Designing a minibinder against a DUF1795 domain-containing protein

The target is a DUF1795 domain-containing protein from Oxalobacteraceae.

Target sequence: MDYHIEEGSFTVPDGAQDRSINLLILNHGPGGLTLVVTRDQLQEGENLDTFLTRQLRTMASQVKHFQQQDRCEVHLGAAQLPGLQVSTSFRQNGSSIHQRQTVASLGGVAVLLFTLSCASPLTTQQQAYAEVLLASFRASPASLDQP

Starting binder sequence: MSPPKEVYIVLKKETERLVKEAMKKGLSSDESLLKVGAQIADKIGVAIAKDPENKFVYIGVLKQLYEVAAKTIKELQ

Co-folded model of the target and the binder:
């Protein structure tokens, strides 16, 4: 089957799982904001909420002082793709990390995850960027056409 | 010891070493951070692919390793 990236495409064996990761060092404000985009799939019977619960439960078991705020339903871009967002904080390896996780549905079991990370609590300006990120998202036609 | 903590311990030492090597070869601070950052990102990507249930923890480790690289650069200047 053809696998597509921004620069082009190439053949991969059928059944390949896309574990692609996009990492951006934004340097937007204090604490050194970074963005990581990951891909995953819902398990049988999962929705966005139960998927996020499973992921956060795993995280909470690995870190210290885990805290999460209430989850918020969000929508991405003009297509209004459904998503779920949460802000978390925790300590590991001797320092604090603050994250804002968004999981977005691509119309089937495929989900796209946006994880903002910062060494300090997100400022109002950094939180505003998180909203710009969601509003600016435009899905490619191939991403919305699930087999 | 958890797999993400093991990854951090190993890659922290490697990050420091790689920064020192890059600076010794005459790379600028920005060039060193970019080069070492790419190598860290590659290794974290593999860790996430092998252990996707810990993805948020590994993403935190990646952020912390970038801070290690930046700190090491400052200490060498």
């Amino acid at each position: 089957m053809d696998y597509h990236i921004e620069e082009g495409s190439f053949t991969v064996p059928d059944g390949a799982q896309d574990r692609s990761i996009n990492l951006l060092i934004l340097n937007h404000g204090p604490g050194g904001l970074t963005l990581v985009v990951t891909r995953d799939q819902l398990q049988e019977g999962e929705n966005l909420d139960t998927f996020l619960t499973r992921q956060l439960r795993t995280m909470a078991s690995q870190v210290k002082h885990f805290q999460q705020q209430d989850r918020c339903e969000v929508h991405l871009g003009a297509a209004q793709l459904p998503g779920l967002q949460v802000s978390t904080s925790f300590r590991q390896n001797g320092s604090s990390i603050h994250q804002r996780q968004t999981v977005a549905s691509l119309g089937g079991v495929a989900v796209l995850l946006f994880t903002l990370s910062c060494a300090s609590p997100l400022t109002t300006q950094q939180q505003a960027y998180a909203e710009v990120l969601l509003a600016s998202f435009r899905a490619s036609p191939a991403s919305l056409d699930q087999p | 010891m958890s797999p993400p903590k093991e990854v951090y311990i190993v890659l922290k030492k490697e990050t420091e070493r790689l920064v020192k090597e890059a600076m010794k070869k005459g790379l600028s601070s920005d060039e060193s951070l970019l080069k070492v950052g790419a190598q860290i990102a590659d290794k974290i990507g593999v860790a996430i692919a092998k252990d996707p249930e810990n993805k948020f923890v590994y993403i935190g480790v990646l952020k912390q390793l970038y801070e290690v690289a930046a700190k090491t650069i400052k200490e060498l200047q």

Every structure and every statement about binding here comes from computation, not from experiment.

The first step is L62N. The binder's Leu62, on helix 3, rests against Leu23 on a strand of the target. Predicted affinity is far lower, and the starting design remains the parent sequence. The variant cannot be placed reliably on the target. A polar amide is probably a poor substitute for leucine against a hydrophobic partner.

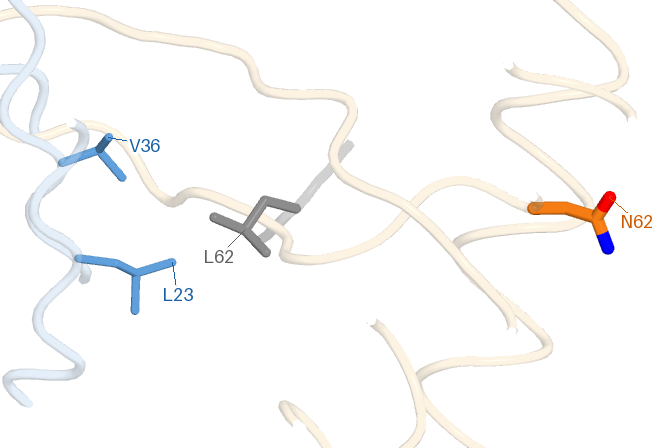
L62N, laid onto the earlier design's pose near target Leu23 and Val36, with the old side chain gray, the new one orange and target residues blue. Throughout, dashed lines are the polar contacts of just the one model drawn; the text goes by what most predictions agree on, which may be fewer bonds.

Next comes F56L, also on helix 3. The binder's Phe56 sits among the target's Leu52, Gln55, Leu56, Met59, Gln101 and Leu113, and its backbone hydrogen-bonds to Gln99. Computed binding goes down, so phenylalanine stays. The leucine reaches only target Gln55 and Met59, and the binder's Glu53 loses its links to target Arg54 and Gln55. The pocket seems to need a large ring to fill it.

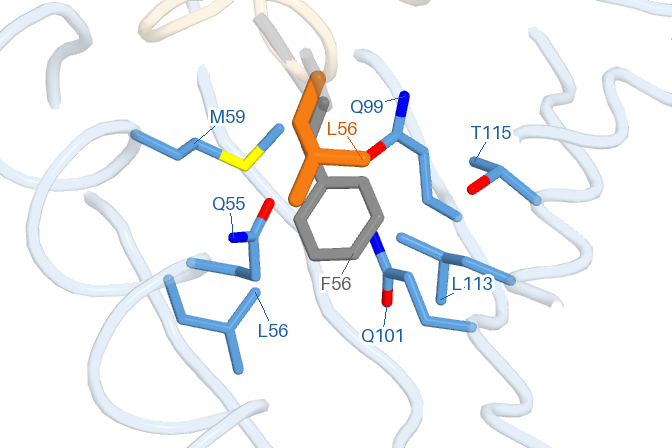
F56L with target residues including Gln55, Met59 and Leu113.

K55E reverses a charge on helix 3, where the binder's Lys55 forms a salt bridge with target Asp40 and a hydrogen bond with target Gln55. The prediction is essentially level, and the change is not adopted. The glutamate lies near the like-charged Asp40 but hydrogen-bonds to target Thr38. Nearby, binder Phe56 gains contact with target Phe51, while binder Glu53 loses its polar partners. Gains and losses may simply cancel.

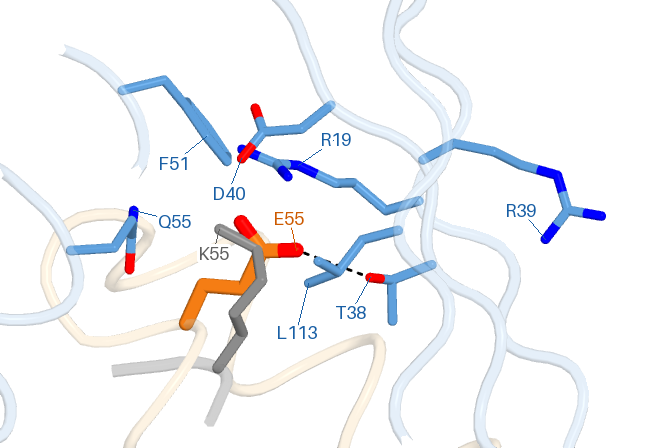
K55E with target residues including Thr38, Asp40 and Gln55.

Q64N shortens a helix 3 side chain by one methylene. The binder's Gln64 hydrogen-bonds to the target's Gln92, Asn93 and Ser95, including the Gln92 backbone, and lies against Ile97. The variant comes out far behind in the prediction and is dropped. No dependable binding arrangement emerges. Since the amide group is the same, the likely problem is reach: hydrogen bonds tolerate little error in distance or angle.

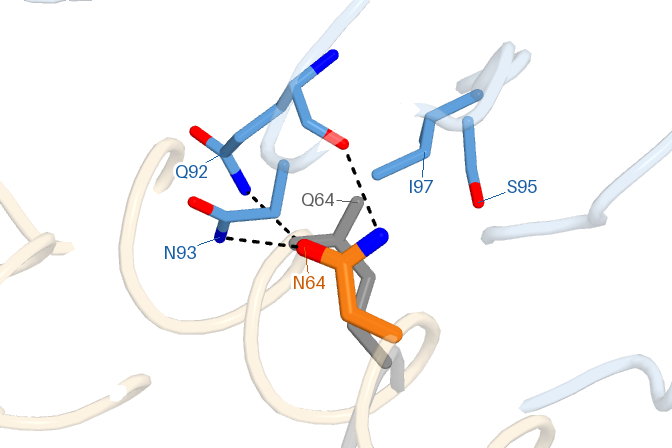
Q64N with target Gln92, Asn93, Ser95 and Ile97.

On helix 1, Y8S replaces the binder's Tyr8, which leans on Asn93 in a target loop. The calculation strongly disfavors it, and tyrosine is retained. The position of the binder becomes uncertain. Serine offers a hydroxyl but no ring, suggesting that the ring matters, whether by covering Asn93 or by supporting the binder's own fold.

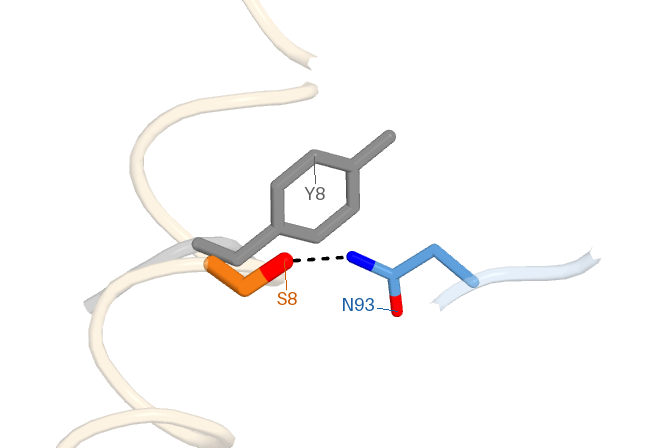
Y8S beside target Asn93.

K63Y returns to helix 3. The binder's Lys63 hydrogen-bonds to the backbone of target Gly31 and Gly32 and lies along Gly32, Ile97, Ser117 and Cys118. Predicted affinity is higher, and this variant becomes the parent sequence. Tyr63 hydrogen-bonds to the backbone of target Gly32 and Ala119, keeps the lysine's packing partners, and extends over Thr34 and Ala119. A rigid ring with a polar tip plausibly suits this patch of small residues, covering more surface while still bonding to exposed backbone.

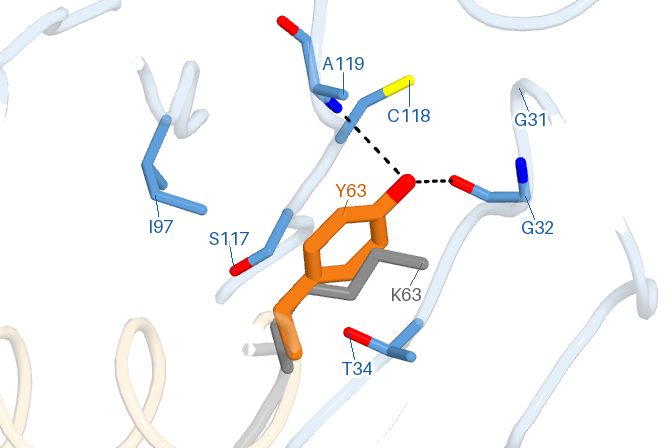
K63Y with target residues including Gly32, Thr34, Ser117 and Ala119.

A turn further along the helix, E67L replaces the binder's Glu67, which only grazes target Ala119. Computed binding is about the same, and the parent sequence stands. The leucine just brushes target Gly31, and binder Tyr63 loses contact with target Ile97. At the rim of the interface, a hydrophobic side chain apparently finds little to cover.

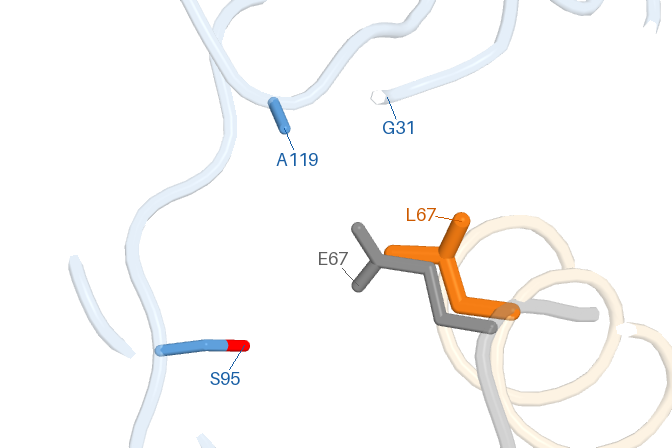
E67L with target Gly31, Ser95 and Ala119.

G60I adds a branched side chain to helix 3, where the binder's Gly60 makes only faint contact with target Gln92, Ile97 and Gln99. Predicted affinity is much lower, so glycine stays. The calculation cannot settle on a convincing complex. The helix probably passes too close to the target's strands to admit isoleucine. A residue with little contact does not always mark free space.

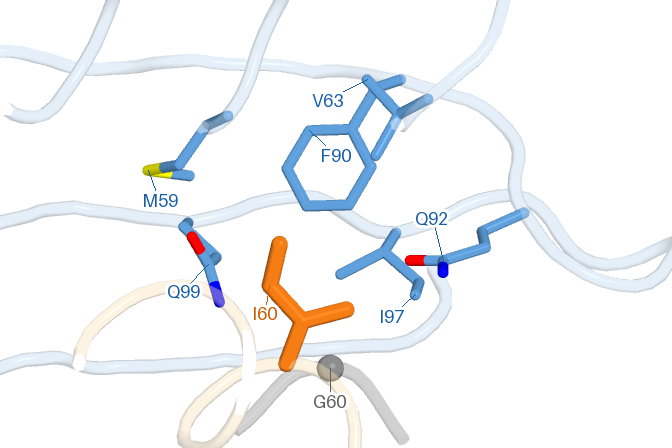
G60I with target residues including Gln92, Ile97 and Gln99.

Y8E puts an acid in place of the binder's Tyr8, the ring that rests on target Asn93. It falls far behind in the prediction and is set aside. The glutamate touches target Gln92 instead, while binder Val57 and Gln64 each lose a hydrogen bond to Gln92 and binder Tyr63 leaves target Ile97. As with serine, losing the ring is the likely cause, and here the disturbance appears to spread to helix 3.

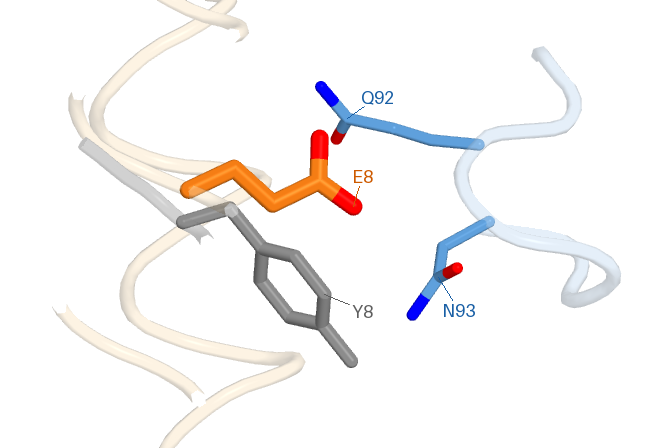
Y8E with target Gln92 and Asn93.

V57W enlarges a helix 3 residue. The binder's Val57 nestles against target Met59, Gln62 and Val63, with a backbone hydrogen bond to Gln92. Computed binding goes down, and valine is kept. Tryptophan still touches Met59 and adds packing and a hydrogen bond with Gln92, but gives up Gln62 and Val63. The compact valine presumably fits this corner better, in a way the extra bond cannot make up for.

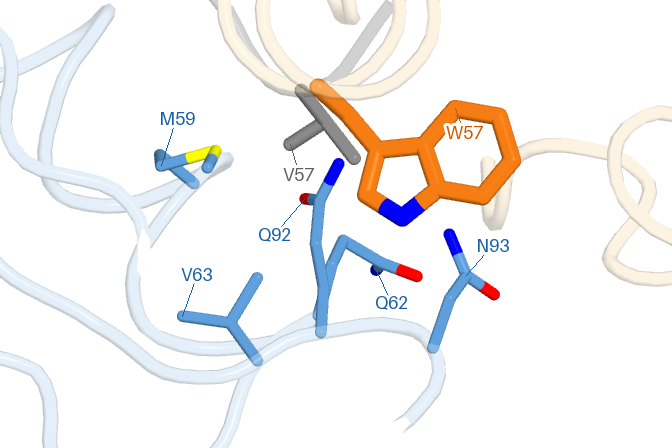
V57W with target residues including Met59, Gln62, Val63 and Gln92.

F56K places a charge where the binder's Phe56 occupies the pocket lined by target Leu52, Leu56, Met59 and Leu113. The change is heavily disfavored by the calculation and is discarded. No trustworthy bound structure results. Like leucine, lysine lacks the ring's shape, and burying its charge in a largely nonpolar pocket would add a further cost.

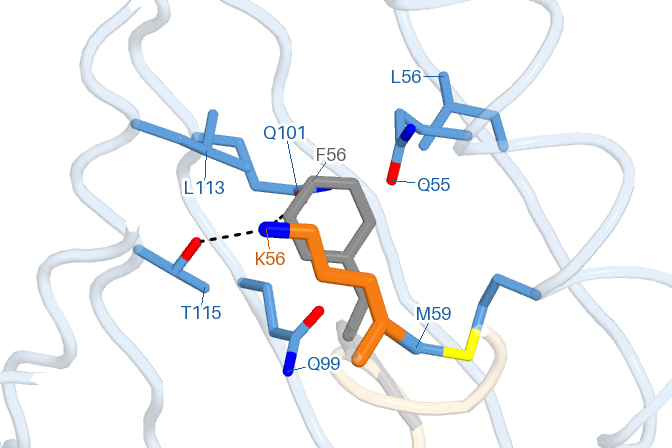
F56K with target residues including Leu56, Met59 and Leu113.

G37M moves to helix 2, where the binder's Gly37 has no consistent contact with the target. Predicted affinity is much higher, and the variant, carrying both K63Y and G37M, becomes the parent sequence. Met37 lies across target Leu23 and Ile25. Binder Leu33 now also reaches Ile25, and binder Tyr66 meets target Gly32 and Thr34, although binder Ile48 and Tyr63 lose touch with target Ile21 and Ile97, respectively. The flexible, nonpolar methionine probably fills a gap over this hydrophobic strand, and it may also steady the helix. Unlike Gly60, this glycine seems to have had room beside it.

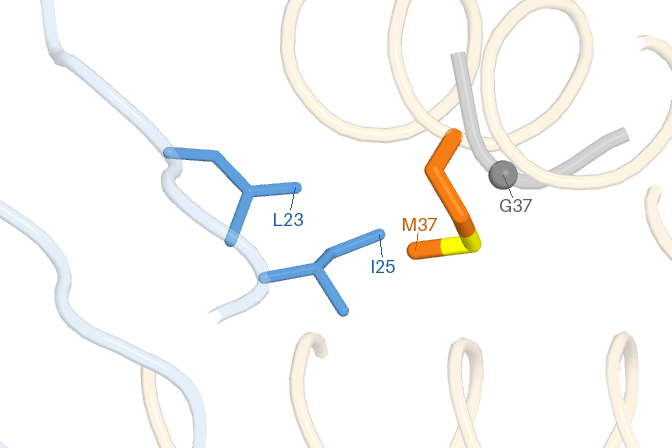
G37M with target Leu23 and Ile25.

Y8F removes just the hydroxyl from the binder's Tyr8, next to target Asn93. Predicted affinity hardly moves, and the parent sequence keeps tyrosine. Phe8 rests on Asn93 in the same way. Together with the serine and glutamate results, this points to the aromatic ring as the useful part, with the hydroxyl dispensable.

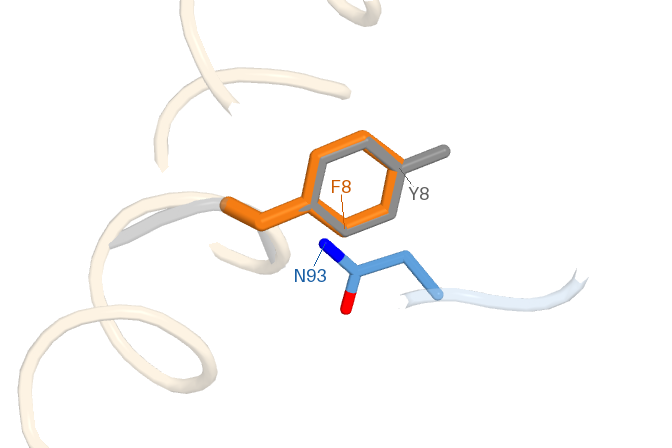
Y8F beside target Asn93.

L34I swaps isomers on helix 2, where the binder's Leu34 lightly touches target Ile25. The two designs are about even in the prediction, so leucine remains. Isoleucine makes no lasting contact with the target, which suggests that the original touch contributes little.

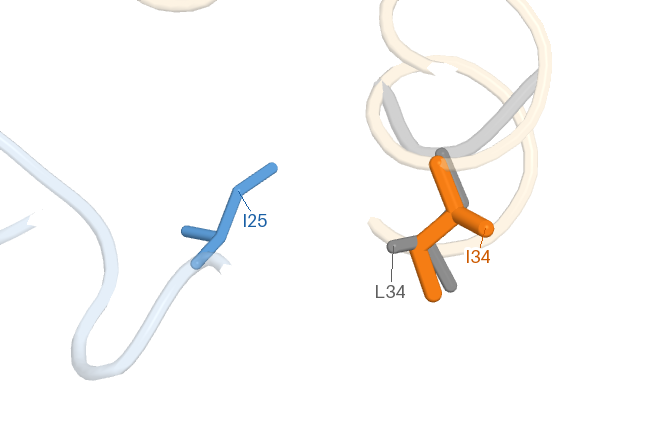
L34I near target Ile25.

L34F tries a ring in place of the same binder leucine at the edge of target Ile25. Computed binding is again largely unchanged, and the change is not carried forward. Phe34 does settle against Ile25. With binder Leu33, Met37 and Tyr66 already on that residue, further cover may be worth little.

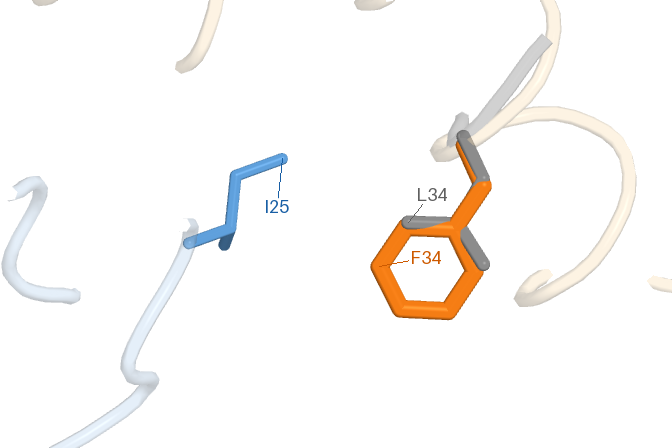
L34F near target Ile25.

E53A trims a residue in the loop before helix 3. The binder's Glu53 makes a salt bridge with target Arg54 and a hydrogen bond with target Gln55. The calculation shows no real preference, and glutamate stays. Alanine touches target Thr58, while binder Lys55 trades its hydrogen bond to target Gln55 for packing on Thr38 and Leu113. Polar pairs at an interface edge compete with water, which may explain why these are so easily replaced.

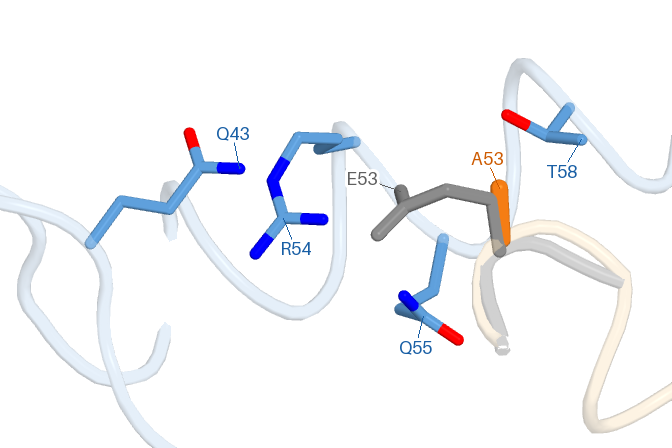
E53A with target residues including Arg54, Gln55 and Thr58.

A49L adds bulk on helix 2, where the binder's Ala49 sits against Arg19 in a target loop. The variant comes out behind in the prediction, and alanine is retained. Leucine still touches Arg19, and binder Ile48 regains contact with target Ile21, so the contacts do not explain the drop.

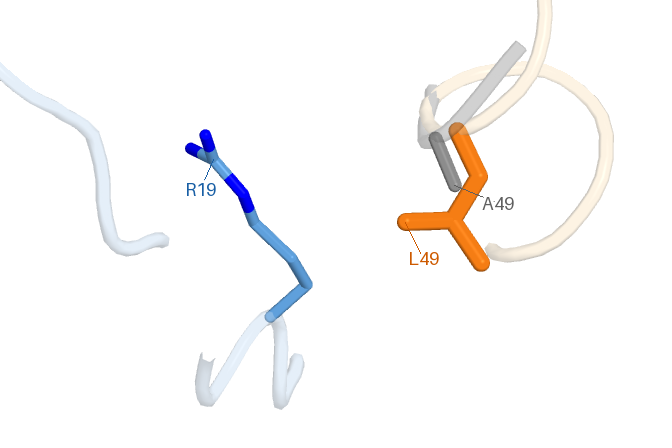
A49L beside target Arg19.

K5H alters helix 1, where the binder's Lys5 only skims target Asn93. Predicted affinity stays about where it was, as does the parent sequence. Histidine forms a hydrogen bond with Asn93, but the bond may do no more than replace one with water.

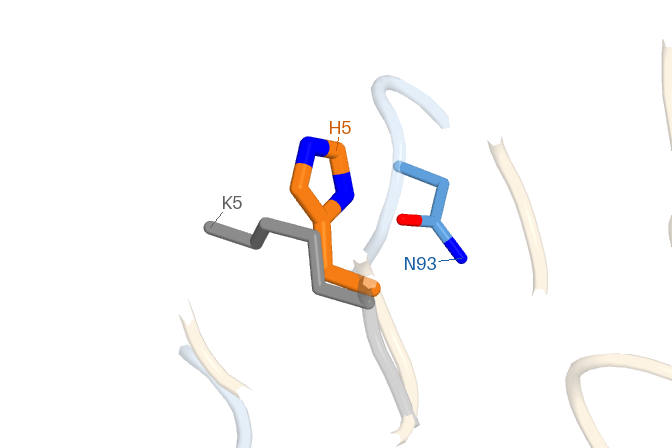
K5H beside target Asn93.

The best design overall is the starting sequence with K63Y+G37M. It comes out far ahead of the start in the prediction, and its interface is modelled with confidence.

Final binder sequence: MSPPKEVYIVLKKETERLVKEAMKKGLSSDESLLKVMAQIADKIGVAIAKDPENKFVYIGVLYQLYEVAAKTIKELQ

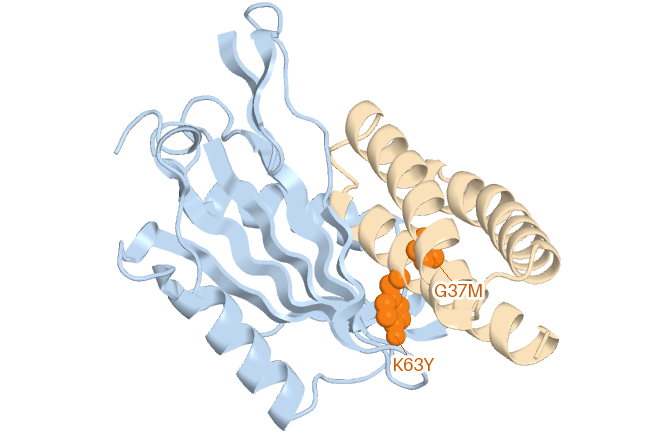
The whole final complex, with the target pale blue, the binder pale orange and the side chains changed by K63Y+G37M as orange spheres.

The predictions favor a binder whose helix 3 fits the target closely. They call for phenylalanine at binder position 56, in the pocket around target Leu52, Leu56, Met59 and Leu113, with a compact valine at 57 and glycine at 60. Position 62 does best as a hydrophobic residue facing target Leu23. Tyrosine at 63 covers the patch around target Gly32 and Ala119 while bonding to its backbone, and position 64 needs the full length of glutamine to reach target Gln92, Asn93 and Ser95. Away from that helix, the calculation favors methionine at binder position 37 over target Leu23 and Ile25, and an aromatic ring at position 8 beside target Asn93.

Binder positions 5, 34, 53, 55 and 67 tolerate the changes tried, but neither new contacts nor altered charges there raise predicted affinity. What the predictions argue against is putting polar or charged groups at binder positions 56 and 62, losing the ring at 8 or 56, shortening Gln64, and adding bulk at 49, 57 or 60.